Side-chain swaps in a nanobody against a Helicobacter DUF4333 protein

The target was a DUF4333 domain-containing protein from Helicobacter, possibly just one domain of it. Its site combined a largely hydrophobic stretch of helix, neighboring strands and loops, and an acidic C-terminal tail.

Target sequence: MKKLGAFVMSVVVTGMLSGCFDSTPSCDNKVITQHLNDVLTELYKNVATFSLSEYKTERVDDNAKKVTCQAKISVTAFGQTNTDILRYTAQNTGKDIEVEILDD

Starting nanobody (VHH): EVQLVESGGGVVQPGGSLRLSCAASGFTISSSYMYWYRQAAGIERELIASINPGGNTYYVKSVKGRFTISRDNSENTMYLQMNSLRAEDTGLYYCAKPRRKSVVKPLLFPERYNYWGQGTLVTVSS

Backbone model:
Amino acid sequence: MKKLGAFVMSVVVTGMLSGCFDSTPSCDNKVITQHLNDVLTELYKNVATFSLSEYKTERVDDNAKKVTCQAKISVTAFGQTNTDILRYTAQNTGKDIEVEILDD
Amino acid sequence: EVQLVESGGGVVQPGGSLRLSCAASGFTISSSYMYWYRQAAGIERELIASINPGGNTYYVKSVKGRFTISRDNSENTMYLQMNSLRAEDTGLYYCAKPRRKSVVKPLLFPERYNYWGQGTLVTVSS
Repeated sequence: MKKLGAFVMSVVVTGMLSGCFDSTPSCDNKVITQHLNDVLTELYKNVATFSLSEYKTERVDDNAKKVTCQAKISVTAFGQTNTDILRYTAQNTGKDIEVEILDD
Repeated sequence: EVQLVESGGGVVQPGGSLRLSCAASGFTISSSYMYWYRQAAGIERELIASINPGGNTYYVKSVKGRFTISRDNSENTMYLQMNSLRAEDTGLYYCAKPRRKSVVKPLLFPERYNYWGQGTLVTVSS
């Protein structure tokens, strides 16, 4: 039937690409954590070093393909190490994964 | 209320010296991390020096050996002694106090997670 076939064929263009990128990524997905590391490296520059661990999912929006995440961050600066919770989002935009560090 | 007031900026020739002061109120300066930042025109503020509660000091490479941070706990005041000044040292100098016990967010988002003074201008010109 044309209605069913057209719905499937529209989904085939988006769905074949969405089938490769269909799920909202997990907070510890390698693409997301690499991007997060790149952003944090730029922000901390030569003032501090950091490490990320203990990734947790705070919220999932499957319609937007967006996840809100927490990670433990350990920052070493001025001879001392401090830990905190870093909040970030990752969103599949259809072209790439966009990562944003939340300023809470 | 936490307040920070910088002073001691001025015009100086290359190779000269200046001493900046940061008078603090609303907290005990010896119980907190304290920072010096500077801002050249068209650039975001950059951290240049810090002192921790234990009195240990740290400097970025561009000022290490030329600048000395210190404090006078009885006056609740932090200082920055700047020697061998260069043209690239020109800028607004700010002291800062973190709004958090941890340095994670104050270093990551310095505009939001620090208390700031108004700045004092240092001009190094021949």

Numbering runs sequentially along each chain and follows no antibody scheme. At the start, binder Tyr35, Leu47, Ser50 and Tyr58 surrounded target Phe78. In CDR3, binder Leu108 lay against target Leu40, Leu43 and Tyr44, while other parts of that loop reached the strands and tail.

A script chose the swaps, applying each trial to the best design so far, called the parent sequence. All structures and effects on binding were computational predictions, and none was measured.

1. The p.Ser50Thr swap changed a CDR2 residue that rested against target Phe78. It was favored by the calculation and entered the parent sequence. Thr50 kept that contact, and binder Tyr113 shifted its hydrogen bond to the backbone of target Asp103. The extra methyl group may have fitted the ring more snugly.

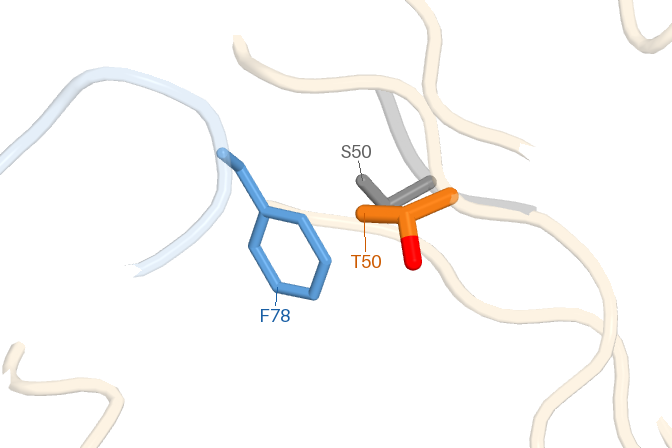
The p.Ser50Thr swap beside target Phe78, with the old side chain gray, the new one orange and the target blue. These views use one predicted model apiece and draw its polar contacts as dashes; the text counts only contacts that most of the models share.

2. In p.Asn52His/p.Val104Tyr, binder Asn52 had grazed target Gln80, while Val104 had touched target Val75, Asn82 and Asp84 and made a backbone hydrogen bond to Tyr44. The modelled interaction got much weaker. The nanobody could not be placed reliably, perhaps because tyrosine was too bulky for the valine's seat, although His52 could also have contributed.

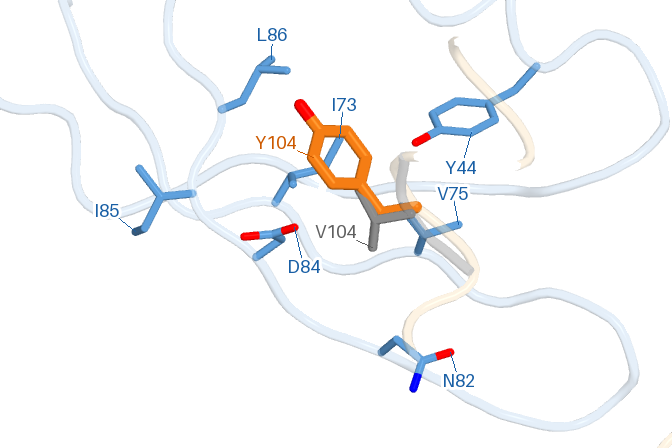
The p.Val104Tyr swap laid onto the earlier pose, near target Tyr44, Val75, Asn82 and Asp84.

3. The pair p.Ser102His/p.Tyr113Lys replaced a CDR3 serine lying against target Asn82 and a tyrosine hydrogen-bonded to the backbone of target Asp103. The calculation strongly disfavored it. No dependable complex emerged to show why, but a positive charge near the acidic tail was evidently not enough to carry the pair.

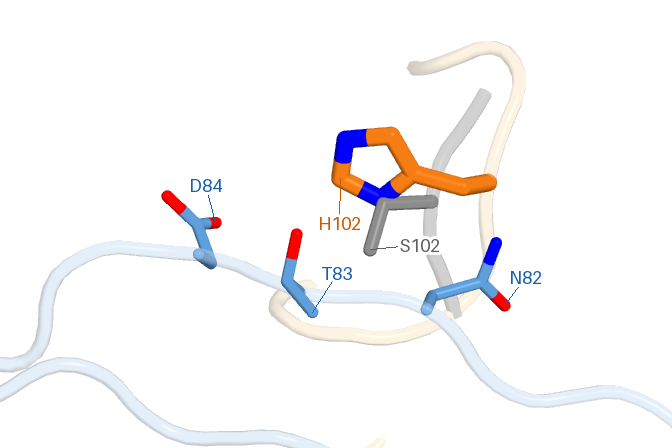
The p.Ser102His swap overlaid on the earlier pose, with target Asn82, Thr83 and Asp84.

4. With p.Leu107Val/p.Arg112His, the swaps fell on a CDR3 leucine touching target Tyr44, Val47 and Phe78 and an arginine salt-bridged to target Asp103. This trial was heavily disfavored. The binding geometry became uncertain. Valine may have been too short to span the hydrophobic patch, and mostly neutral histidine would be a poor salt-bridge partner.

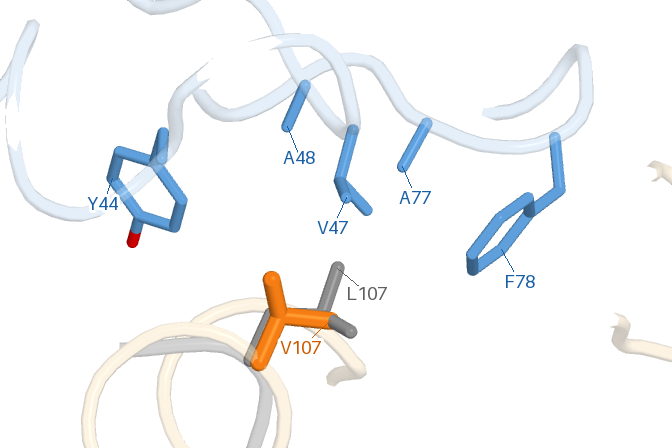
The p.Leu107Val swap set onto the earlier pose, facing target Tyr44, Val47 and Phe78.

5. Next, p.Thr50Ser/p.Val103Phe restored serine beside target Phe78 and replaced a CDR3 valine that touched target Asn82. The modelled interaction got stronger, and both swaps were carried forward. Ser50 still met Phe78, while binder Phe103 spread across target Val75, Ala77, Phe78, Gln80, Thr81 and Asn82, with a backbone hydrogen bond to Asn82. Binder Tyr113 also gained a hydrogen bond to the backbone of target Asp104. Phe103 was now the only difference from the start, so the gain over that design belonged to it, probably because its ring covered surface that valine could not reach.

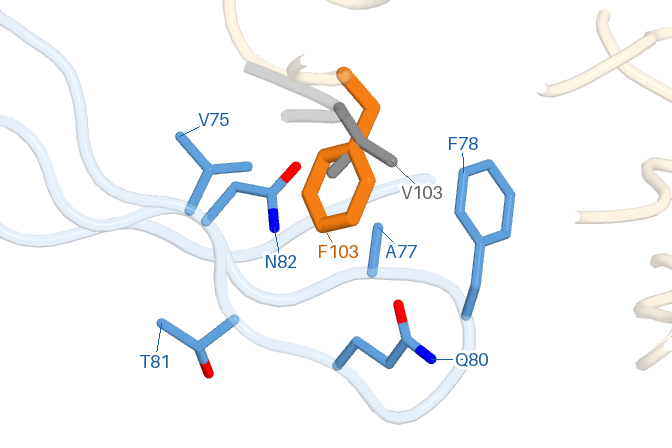
The p.Val103Phe swap among target Val75, Ala77, Phe78, Gln80, Thr81 and Asn82.

6. At the end of CDR3, p.Tyr113Asn/p.Asn114His changed a tyrosine that leaned on target Asp103 and bonded to the backbone of Asp103 and Asp104, plus an asparagine with no lasting target contact. The calculation favored the pair, which joined the parent sequence. Asn113 hydrogen-bonded to target Asp103, and His114 found no steady partner. A compact polar group may have suited the acidic tail, but neither swap was tested alone on this parent.

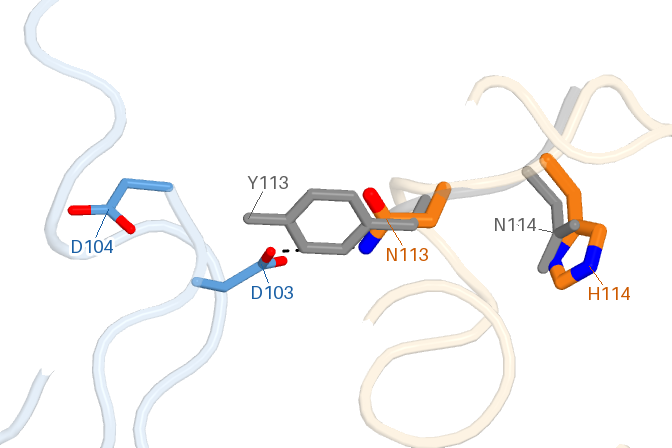
The p.Tyr113Asn/p.Asn114His swaps with target Asp103 and Asp104.

7. The p.Phe103Trp/p.Asn113Ser trial altered the ring covering the target surface from Val75 to Asn82 and the amide bonded to target Asp103. The modelled interaction weakened sharply. No trustworthy pose remained. The indole may have been too large, or serine too short to keep the hydrogen bond.

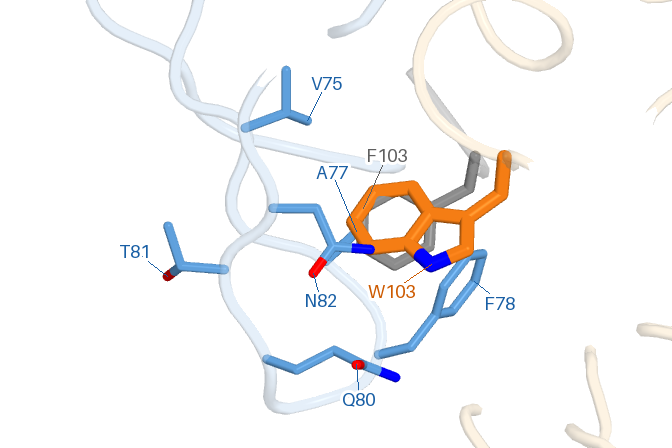
The p.Phe103Trp swap near target Val75, Phe78, Gln80 and Asn82.

8. Before p.Tyr33Asn/p.Val104Pro, CDR1 Tyr33 touched target Phe78 and hydrogen-bonded to Gln80, and binder Val104 sat among target Tyr44, Val75, Asn82 and Asp84. The variant was strongly disfavored by the calculation. Pro104 kept the valine's contacts, but Asn33 had no stable ones, and binder Ser102 traded packing against target Asn82 for a hydrogen bond to Asp84. Losing the tyrosine ring was a plausible cost, as was strain from proline in the loop.

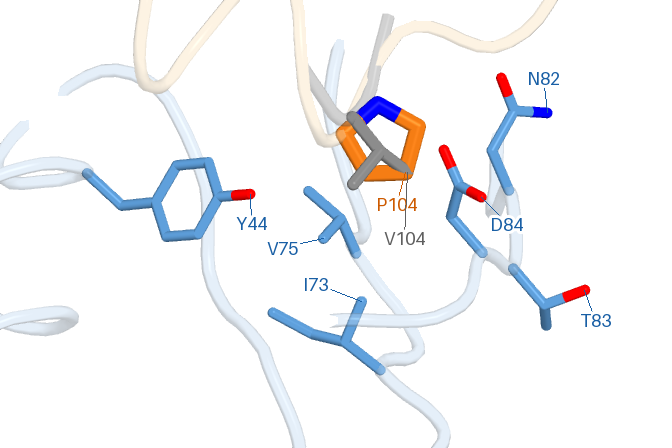
The p.Val104Pro swap with target Tyr44, Val75, Asn82 and Asp84.

9. In p.Tyr33Thr/p.Phe109Lys, the same tyrosine beside target Phe78 and Gln80 changed along with a CDR3 phenylalanine resting on target Ile101 and Asp103. The modelled interaction got weaker. Thr33 lost steady contact, and Lys109 touched only Asp103, without a salt bridge. Binder Ser50 also left target Phe78, and binder Asn113 lost its bond to Asp103. Removing the rings probably loosened both parts of the interface.

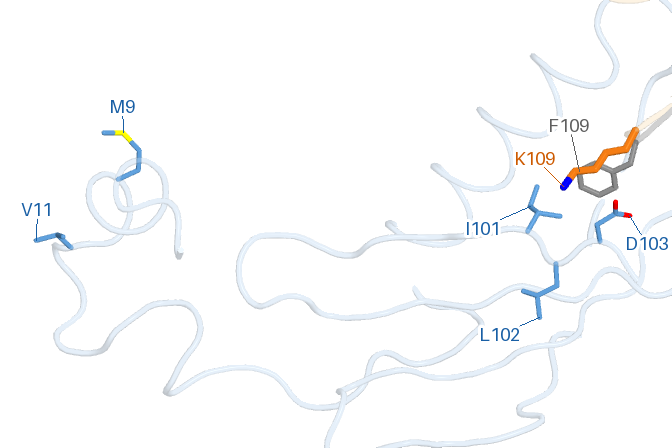
The p.Phe109Lys swap near target Met9, Ile101 and Asp103.

10. The swaps p.Phe103Val/p.Asn113Tyr put starting residues in place of the ring spanning target Val75 to Asn82 and the asparagine bonded to target Asp103. The calculation disfavored this by a wide margin. Binder Val103 held target Val75 and Asn82 but missed Ala77, Phe78, Gln80 and Thr81, whereas Tyr113 still bonded to Asp103. The lost coverage was a likely cause, consistent with trial 5.

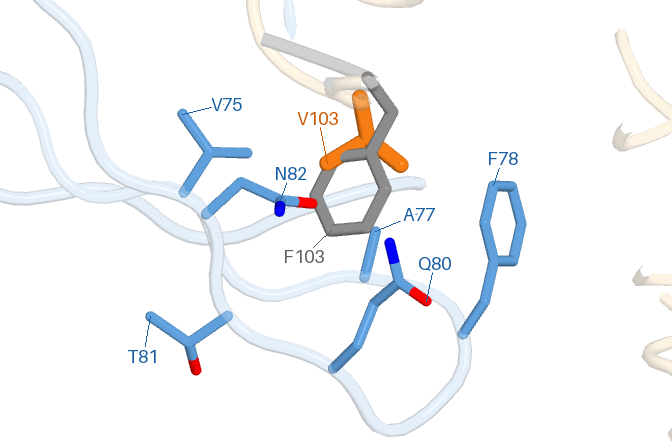
The p.Phe103Val swap facing target Val75, Ala77, Phe78 and Asn82.

11. For p.Ser102Asn/p.Leu107Trp, the outgoing serine had touched and hydrogen-bonded to target Asn82, and the leucine had nestled among target Tyr44, Val47 and Phe78. A much weaker modelled interaction followed. The nanobody's placement was unreliable. Together with trial 4, this suggested that binder position 107 needed a leucine-sized group, though both trials included a second swap.

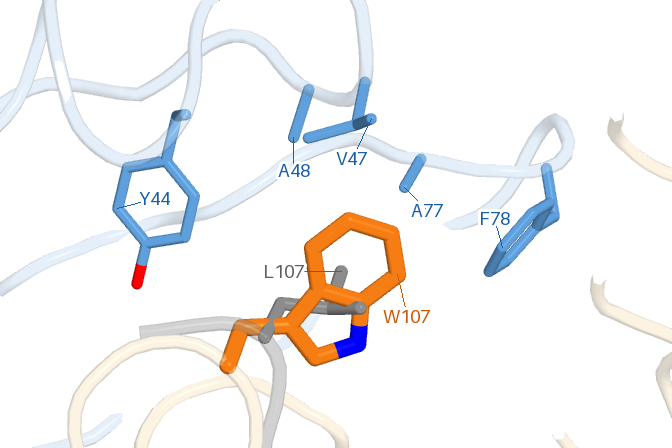
The p.Leu107Trp swap with target Tyr44, Val47 and Phe78.

12. The adjacent swaps p.Phe103Trp/p.Val104Leu enlarged two residues that shared target Val75 and Asn82, the valine also making a backbone bond to target Tyr44. They were strongly disfavored. There was no convincing pose to inspect, but crowding against the strands seemed plausible, and Trp103 had now appeared in two such variants.

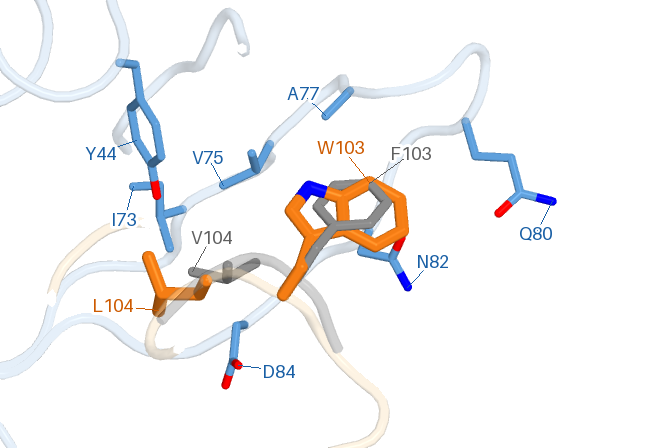
The p.Phe103Trp/p.Val104Leu swaps near target Tyr44, Val75, Asn82 and Asp84.

13. On its own, p.Ser50Ile revisited the serine against target Phe78. The modelled interaction weakened. Ile50 still touched that ring, but binder Tyr35 no longer did. Since threonine had been favored in the starting background, there may have been room for a small addition, while isoleucine crowded out a neighbor.

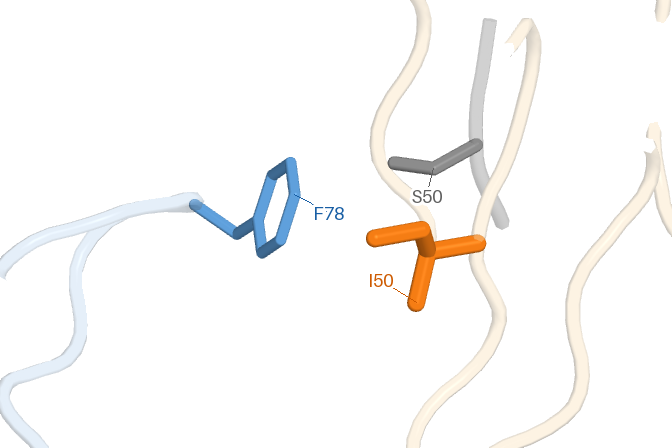
The p.Ser50Ile swap beside target Phe78.

14. The single swap p.Arg112Trp replaced an arginine that by now only brushed target Asp103. It was disfavored by the calculation. Trp112 lay against target Lys3 instead. Even without a steady salt bridge, the arginine's charge may have complemented the acidic tail.

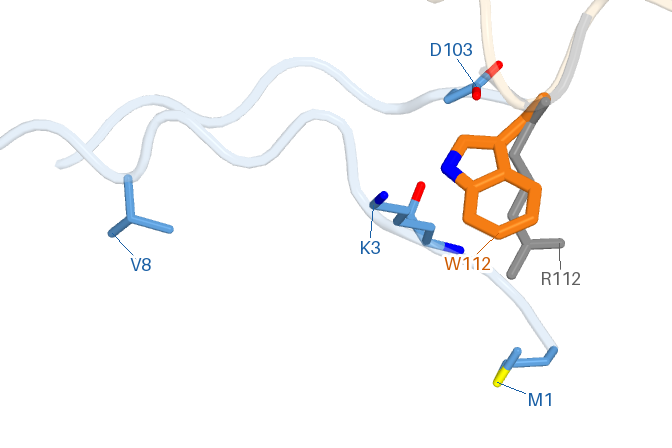
The p.Arg112Trp swap with target Met1, Lys3, Val8 and Asp103.

15. With p.Asn52Leu/p.Val104Phe, the changes fell on the asparagine skimming target Gln80 and the valine seated on target Val75, Asn82 and Asp84. The modelled interaction became far weaker. Leu52 reached target Phe78, and Phe104 kept the backbone bond to target Tyr44 but now lay on Ile73, Asp84 and Leu86. Binder Ser102 gained a bond to target Asp84 and binder Arg112 settled against target Asp103, while binder Phe103 lost target Thr81. The larger ring may have displaced the loop, although its effect could not be separated from that of Leu52.

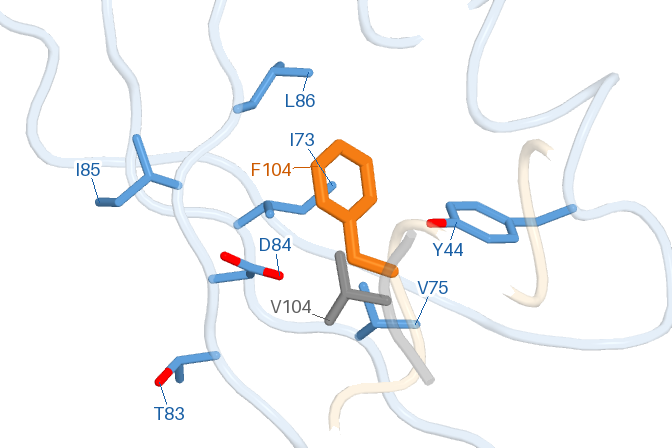
The p.Val104Phe swap among target Tyr44, Ile73, Asp84 and Leu86.

16. The pair p.Tyr33Lys/p.Ser102Asp put charges in place of the tyrosine engaging target Phe78 and Gln80 and the serine bonded to target Asn82. The calculation disfavored it. Lys33 still touched Phe78 and Asp102 still touched Asn82, but both hydrogen bonds vanished, as did the contact of binder Ser50 with Phe78. The new aspartate also sat close to target Asp84, where repulsion was likely.

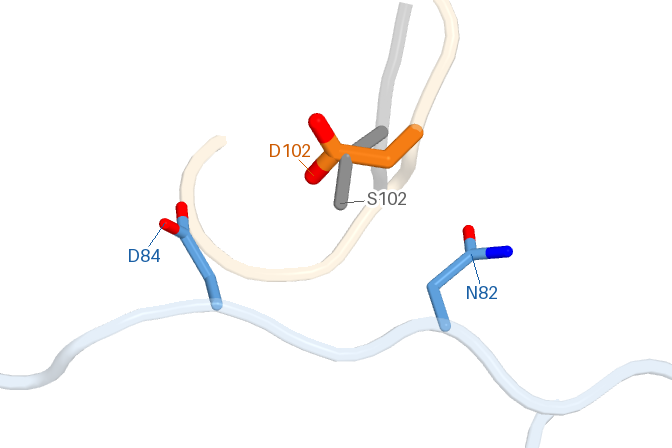
The p.Ser102Asp swap beside target Asn82 and Asp84.

The best design overall came from trial 6. It carried p.Val103Phe/p.Tyr113Asn/p.Asn114His, had a confidently predicted interface, and was strongly favored over the start.

Final nanobody: EVQLVESGGGVVQPGGSLRLSCAASGFTISSSYMYWYRQAAGIERELIASINPGGNTYYVKSVKGRFTISRDNSENTMYLQMNSLRAEDTGLYYCAKPRRKSFVKPLLFPERNHYWGQGTLVTVSS

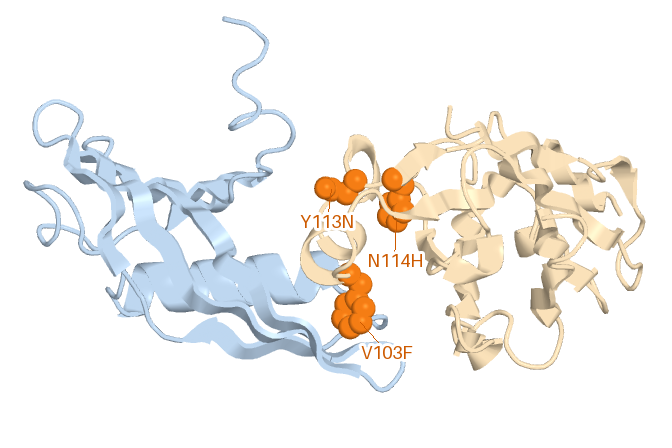
The whole final complex, with the target pale blue, the binder pale orange and side chains that differ from the start as orange spheres.

The predictions favored a closely fitted hydrophobic CDR3: Phe103 across the target surface from Val75 to Asn82, compact Val104 beside it, and Leu107 and Leu108 around target Tyr44. Target Phe78 was best enclosed by binder Tyr33, Tyr35, Leu47 and Tyr58, with a small serine or threonine at position 50. At the polar edges, the preferred binder had neutral Ser102 bonded to target Asn82, and offered the tail aromatic Phe109, positive Arg112 and hydrogen-bonding Asn113.

The calculation disfavored variants with tryptophan at binder position 103, larger residues or proline at 104, a resized 107, isoleucine at 50, an acid near target Asp84, or the loss of binder Tyr33 or Arg112. Most of those warnings came from paired swaps, so they applied more firmly to the combinations than to any one residue.